The target is mitochondrial amidoxime reducing component 2 from Sauria, or possibly just one domain of it. The site is a patch of short helices, loops and strands that mixes charged and polar side chains with some hydrophobic ones.

Target sequence: MGFVKIAYPDCSPVMIISEASLEDLNTRLEKKVKIQNFRPNILVTGCSAFEEDSWDEICIGSVEMKGTVGCPRCILTTIDPETGIMDRKEPLETLKSYRLCDLSEQYLYKSSPLFGWYFEDTFFTLTGW

The binder is an antibody Fv, which starts as: VH: DVQLQESGPGLVKPSQSLSLTCTVTGYSINPRDSRNWIRQFPGNKLEWMGYIRHREPPVYNPSLKSRISITRDTSKNQFFLQLNSVTTEDTATYYCAIFGITEEYWGQGTLVTVSA VL: DIVLTQSPTIMSVSPGEKVTLTCSASSSLDGYPIYWYQQKPGSSPKVWIYSTSYLASGVPARFSGSGSGTSYSLTISSMEAEDAASYFCLQAKDQTMTFGGGTKLELK

Binder residues are marked HC (heavy chain) or LC (light chain), and unmarked residues belong to the target. Numbering runs sequentially along each chain and follows no antibody scheme. All structures and binding outcomes here are computed predictions of each variant's interface, not experimental measurements.

The first mutant is HC E103->A, in CDR-H3, and it ranks about level with the starting design. Neither the glutamate nor the alanine makes a steady contact with the target, so removing the charge probably costs little. The starting design remains the running best.

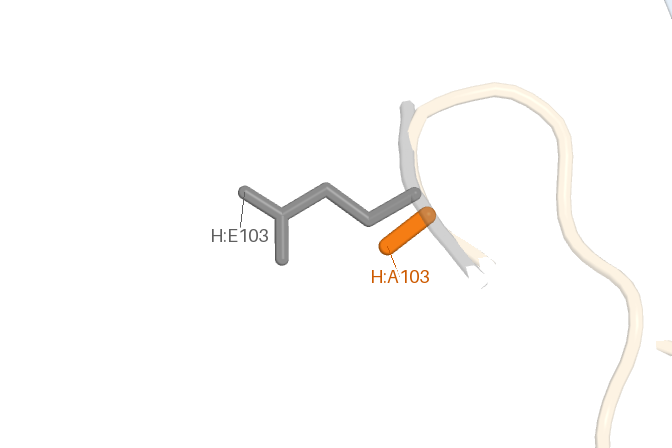
HC E103->A, with no target residue near enough to draw; close-ups show the old side chain in gray, the new one in orange and target residues in blue. These views use one predicted model apiece and draw its polar contacts as dashes; the text follows the consensus of the predictions, so the two can differ.

HC N30->T in CDR-H1, together with LC Q95->R in CDR-L3, is predicted to improve binding. At HC 30, threonine rests against the target's S54 just as asparagine does. At LC 95, glutamine only lies against the target's Y107, whereas arginine keeps that contact and adds a hydrogen bond. Its long side chain and hydrogen-bond donors suit a tyrosine partner. Elsewhere, HC T102 gains a hydrogen bond to the backbone of Y98. The arginine looks the likelier contributor, but this mutant cannot separate the edits. Both go into the new running best.

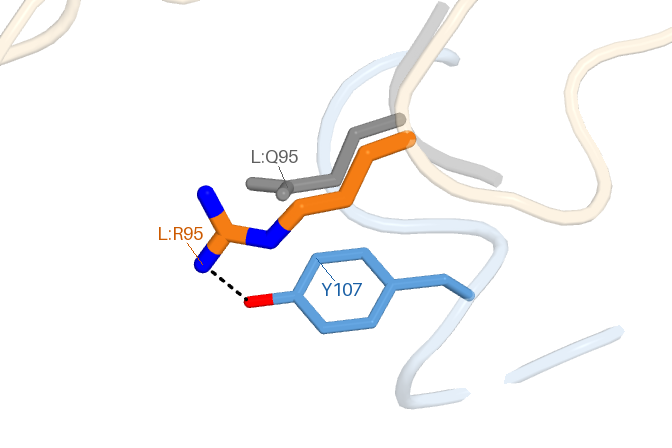
LC Q95->R beside the target's Y107.

Combining HC Y51->L in CDR-H2 with LC S51->N in CDR-L2 gives a much poorer predicted binder. The leucine still touches the target's S104, as the tyrosine does. The LC asparagine sits against L100, where serine only grazes L100 and S111. These local changes look mild, but HC T102 loses hydrogen bonds to the backbone of R99 and L100. Either edit could be disturbing the fit, and neither is kept.

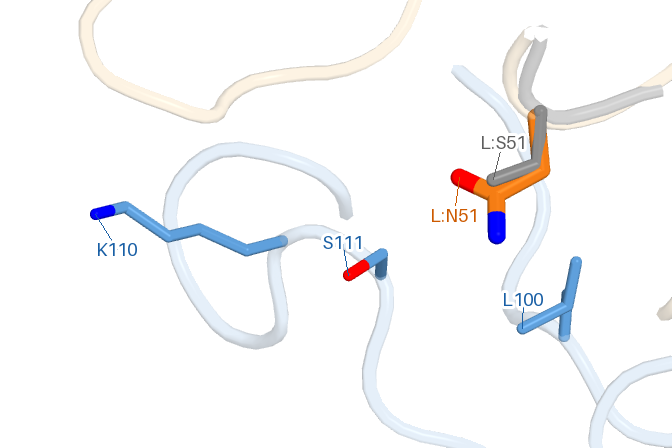
LC S51->N with the target's L100, K110 and S111.

With HC I101->R, in CDR-H3, the design ranks lower. Isoleucine nestles against the target's R99 and W117. Arginine keeps the W117 contact and forms salt bridges with D53 and E105, but it also puts positive charge close to R99. Meanwhile HC R32 lets go of D53, and HC S34 loses a hydrogen bond to D102. Repulsion and the displaced contacts may outweigh the new salt bridges, so the isoleucine stays.

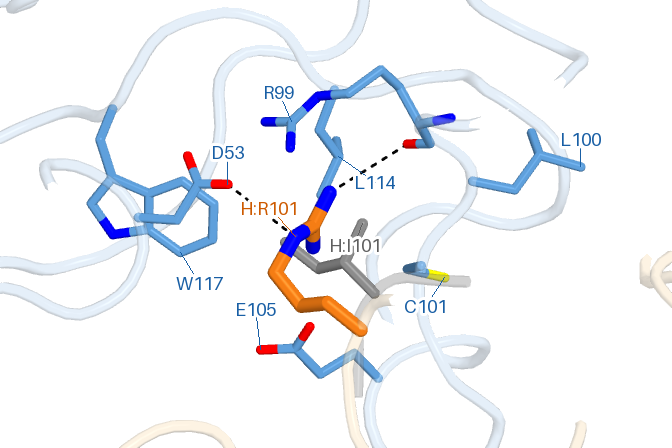
HC I101->R among the target's D53, R99, E105, W117 and neighboring residues.

HC Y51->N, made alone, is disfavored by the calculation. Asparagine hardly reaches the target's S104, and HC T102 loses its hold on Y98 and the R99 backbone. Since the leucine-containing mutant also loosens HC T102, the large ring may help seat the heavy chain in a way that smaller side chains cannot. The running best is unchanged.

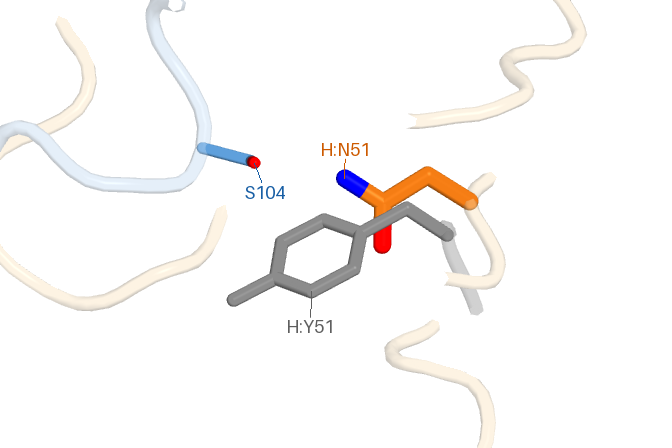
HC Y51->N near the target's S104.

With the CDR-H1 edit HC D33->Y, the design is predicted to bind better. The aspartate has no steady target contact, and the tyrosine only brushes D53 and D102. The clearer gains are next door: HC R32 now hydrogen bonds to the backbone of G67, and the backbone of HC S34 bonds to D102. A few packing contacts, including HC P31 against S54, are lost. Removing a negative charge near two target aspartates may help, or the ring may settle the loop, but direct contacts do not decide the matter. This mutant becomes the running best.

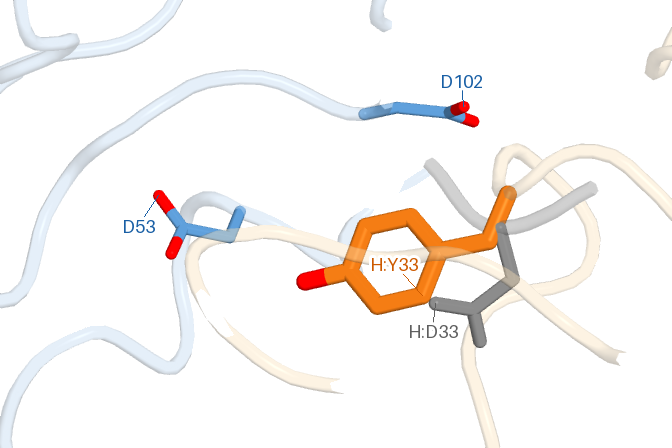
HC D33->Y with the target's D53 and D102.

HC R53->H in CDR-H2 plus HC T102->V in CDR-H3 ranks far lower. Histidine keeps the arginine's hydrogen bond to the target's S104 and its contact with E105. However, being shorter and mostly neutral, it gives up the salt bridges to D102 and E105. Valine is about the size of threonine and still touches Y98, but it has no hydroxyl, and the hydrogen bonds to the backbone of Y98, R99 and L100 disappear. Either loss could explain the drop, and both edits are discarded.

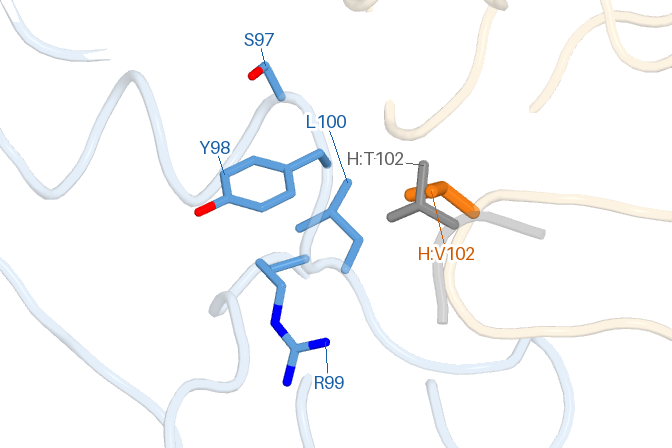
HC T102->V beside the target's S97, Y98, R99 and L100.

A single CDR-H3 edit, HC G100->D, is predicted to impair binding severely. Glycine lies in light contact with the target's L100, C101 and D102. Aspartate grazes only D102, and HC S34 loses its hydrogen bonds to that residue. The likely trouble is an acid placed beside another acid, possibly in a spot with little room for any side chain. Glycine is retained.

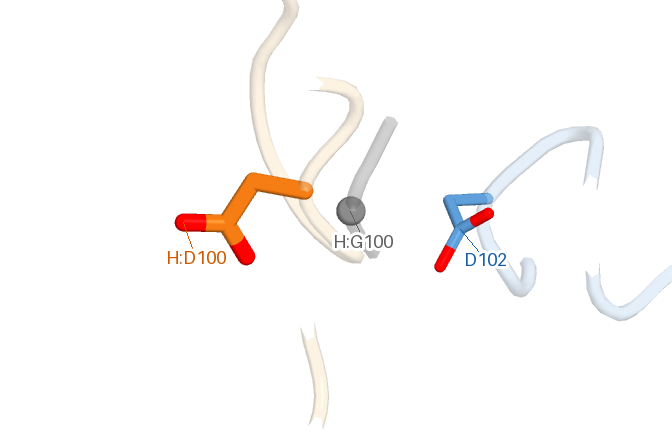
HC G100->D next to the target's D102.

HC F99->Y, also in CDR-H3, is strongly disfavored by the calculation. Phenylalanine leans on the target's L103, and tyrosine keeps that contact while also touching D102. Yet HC S34 again loses its hydrogen bonds to D102, and HC T102 loses its bond to the Y98 backbone. The added hydroxyl may crowd a region that already fits closely. The edit is not carried forward.

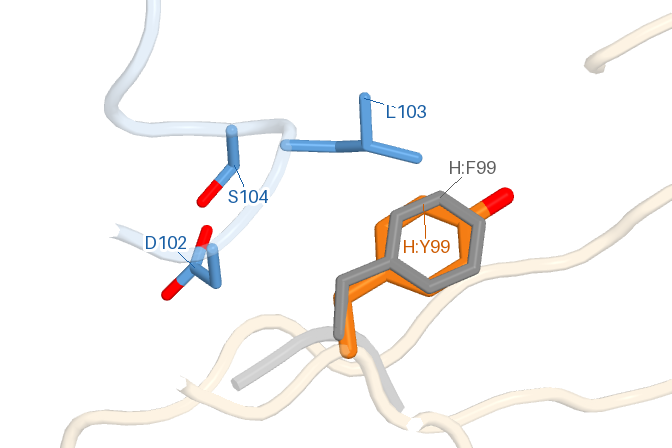
HC F99->Y with the target's D102, L103 and S104.

The mutant pairing HC R32->P in CDR-H1 with LC Y32->H in CDR-L1 is predicted to bind far worse. The arginine hydrogen bonds to the target backbone at D53, W55 and G67 and lies against W117. Proline can neither reach that far nor donate hydrogen bonds, and it merely skims D102. The histidine keeps the tyrosine's packing against Q106, Y107 and K110, but trades a hydrogen bond to the Y107 backbone for one to Q106. The heavy-chain loss looks larger, although the pair cannot establish that. Neither edit is adopted.

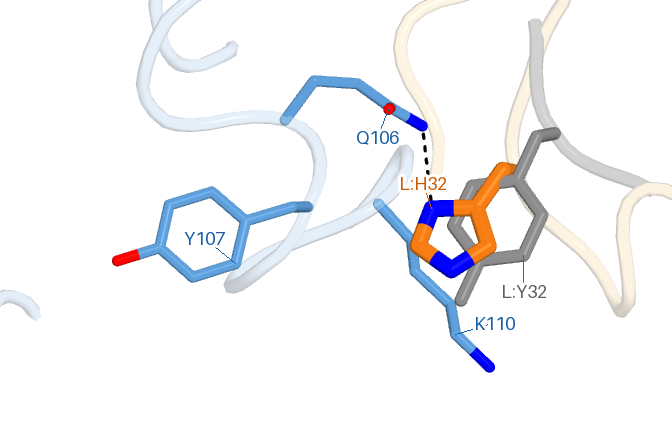
LC Y32->H against the target's Q106, Y107 and K110.

HC Y51->K ranks far below the running best. The model cannot place this mutant on the target with confidence, so there are no new contacts to compare with the tyrosine's packing on S104. A flexible, charged chain is presumably another poor substitute for the broad ring, and the tyrosine stays.

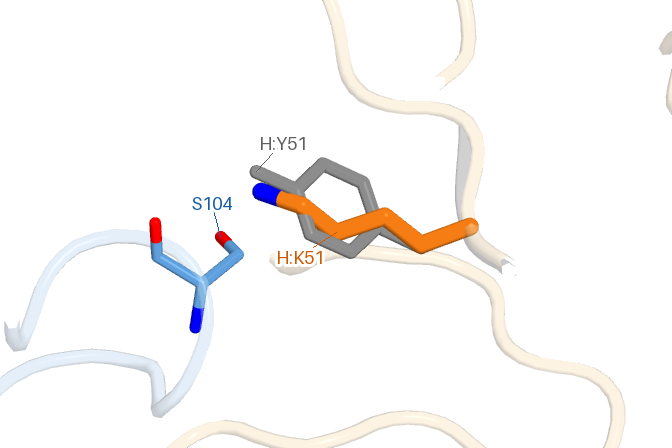
HC Y51->K near the target's S104, with the mutant overlaid on the running best's pose.

On its own, LC Y32->V makes a much poorer predicted binder. Valine still touches the target's Q106 and K110, but loses both the packing against Y107 and the hydrogen bond to its backbone. Farther away, HC R53 loses its salt bridge to D102. Histidine also misses the Y107 backbone bond, which suggests that tyrosine's reach and hydroxyl matter here. The running best keeps its tyrosine.

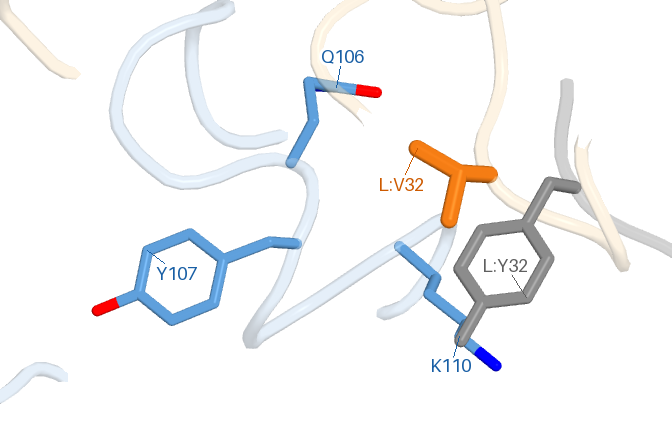
LC Y32->V with the target's Q106, Y107 and K110.

LC P33->D, in CDR-L1, leaves predicted binding roughly unchanged. Proline sits against the target's Q106 and K110, while aspartate only lightly touches these and S111. No salt bridge forms with the lysine, and LC S51 loses its hydrogen bond to S111. These contacts seem to matter little, and with no gain the proline remains.

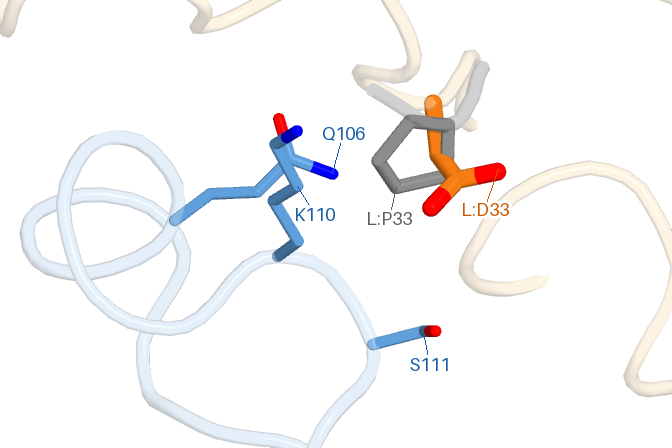
LC P33->D near the target's Q106, K110 and S111.

HC T30->N, which restores the starting residue, is favored by the calculation. Both side chains touch the target's S54, but asparagine adds a hydrogen bond to the backbone of D53, plausibly because its amide reaches farther than threonine's hydroxyl. HC R53 also gains packing against S104. The result suggests that LC Q95->R drove the earlier paired gain, though HC Y33 has since changed the surroundings. The asparagine is kept.

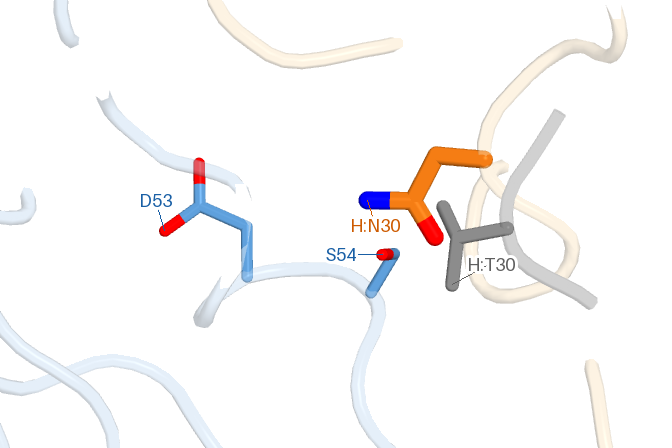
HC T30->N beside the target's D53 and S54.

That mutant is the best overall. It differs from the start only by HC D33->Y and LC Q95->R, and it ranks far higher, with a confidently predicted interface.

Final sequence: VH: DVQLQESGPGLVKPSQSLSLTCTVTGYSINPRYSRNWIRQFPGNKLEWMGYIRHREPPVYNPSLKSRISITRDTSKNQFFLQLNSVTTEDTATYYCAIFGITEEYWGQGTLVTVSA VL: DIVLTQSPTIMSVSPGEKVTLTCSASSSLDGYPIYWYQQKPGSSPKVWIYSTSYLASGVPARFSGSGSGTSYSLTISSMEAEDAASYFCLQAKDRTMTFGGGTKLELK

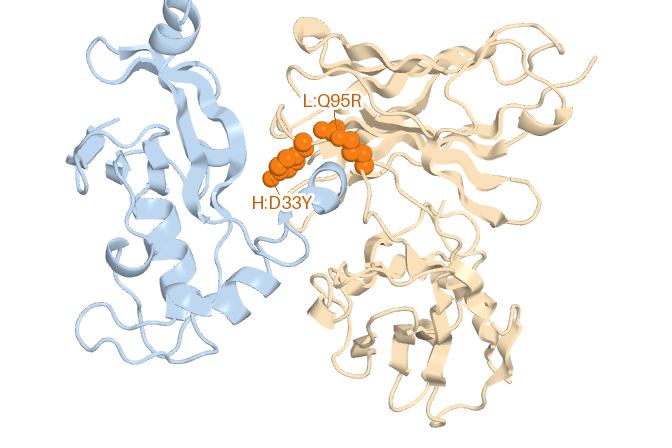
The whole final complex, with the target in pale blue, the binder in pale orange and side chains that differ from the start as orange spheres.

For this target, the predictions favor hydrogen bonds to exposed backbone. HC N30 and HC R32 serve the region around D53, HC T102 serves Y98 to L100, and LC Y32 serves Y107. They also favor designs with arginine at HC 53 facing the acidic D102 and E105, and arginine at LC 95 against Y107. The support for HC R32, HC R53, HC T102 and LC R95 comes from paired edits, so it is less certain.

For packing, the predictions prefer tyrosine at HC 51 over S104, phenylalanine at HC 99 against L103, and isoleucine at HC 101 against R99 and W117. Near D102, they favor glycine at HC 100, tyrosine over aspartate at HC 33, and intact hydrogen bonds from HC S34. HC 103 and LC 33 each tolerate the one substitution tried. The things to avoid are acids or an extra hydroxyl crowding D102, positive charge beside R99, and smaller or non-aromatic replacements for HC Y51 and LC Y32.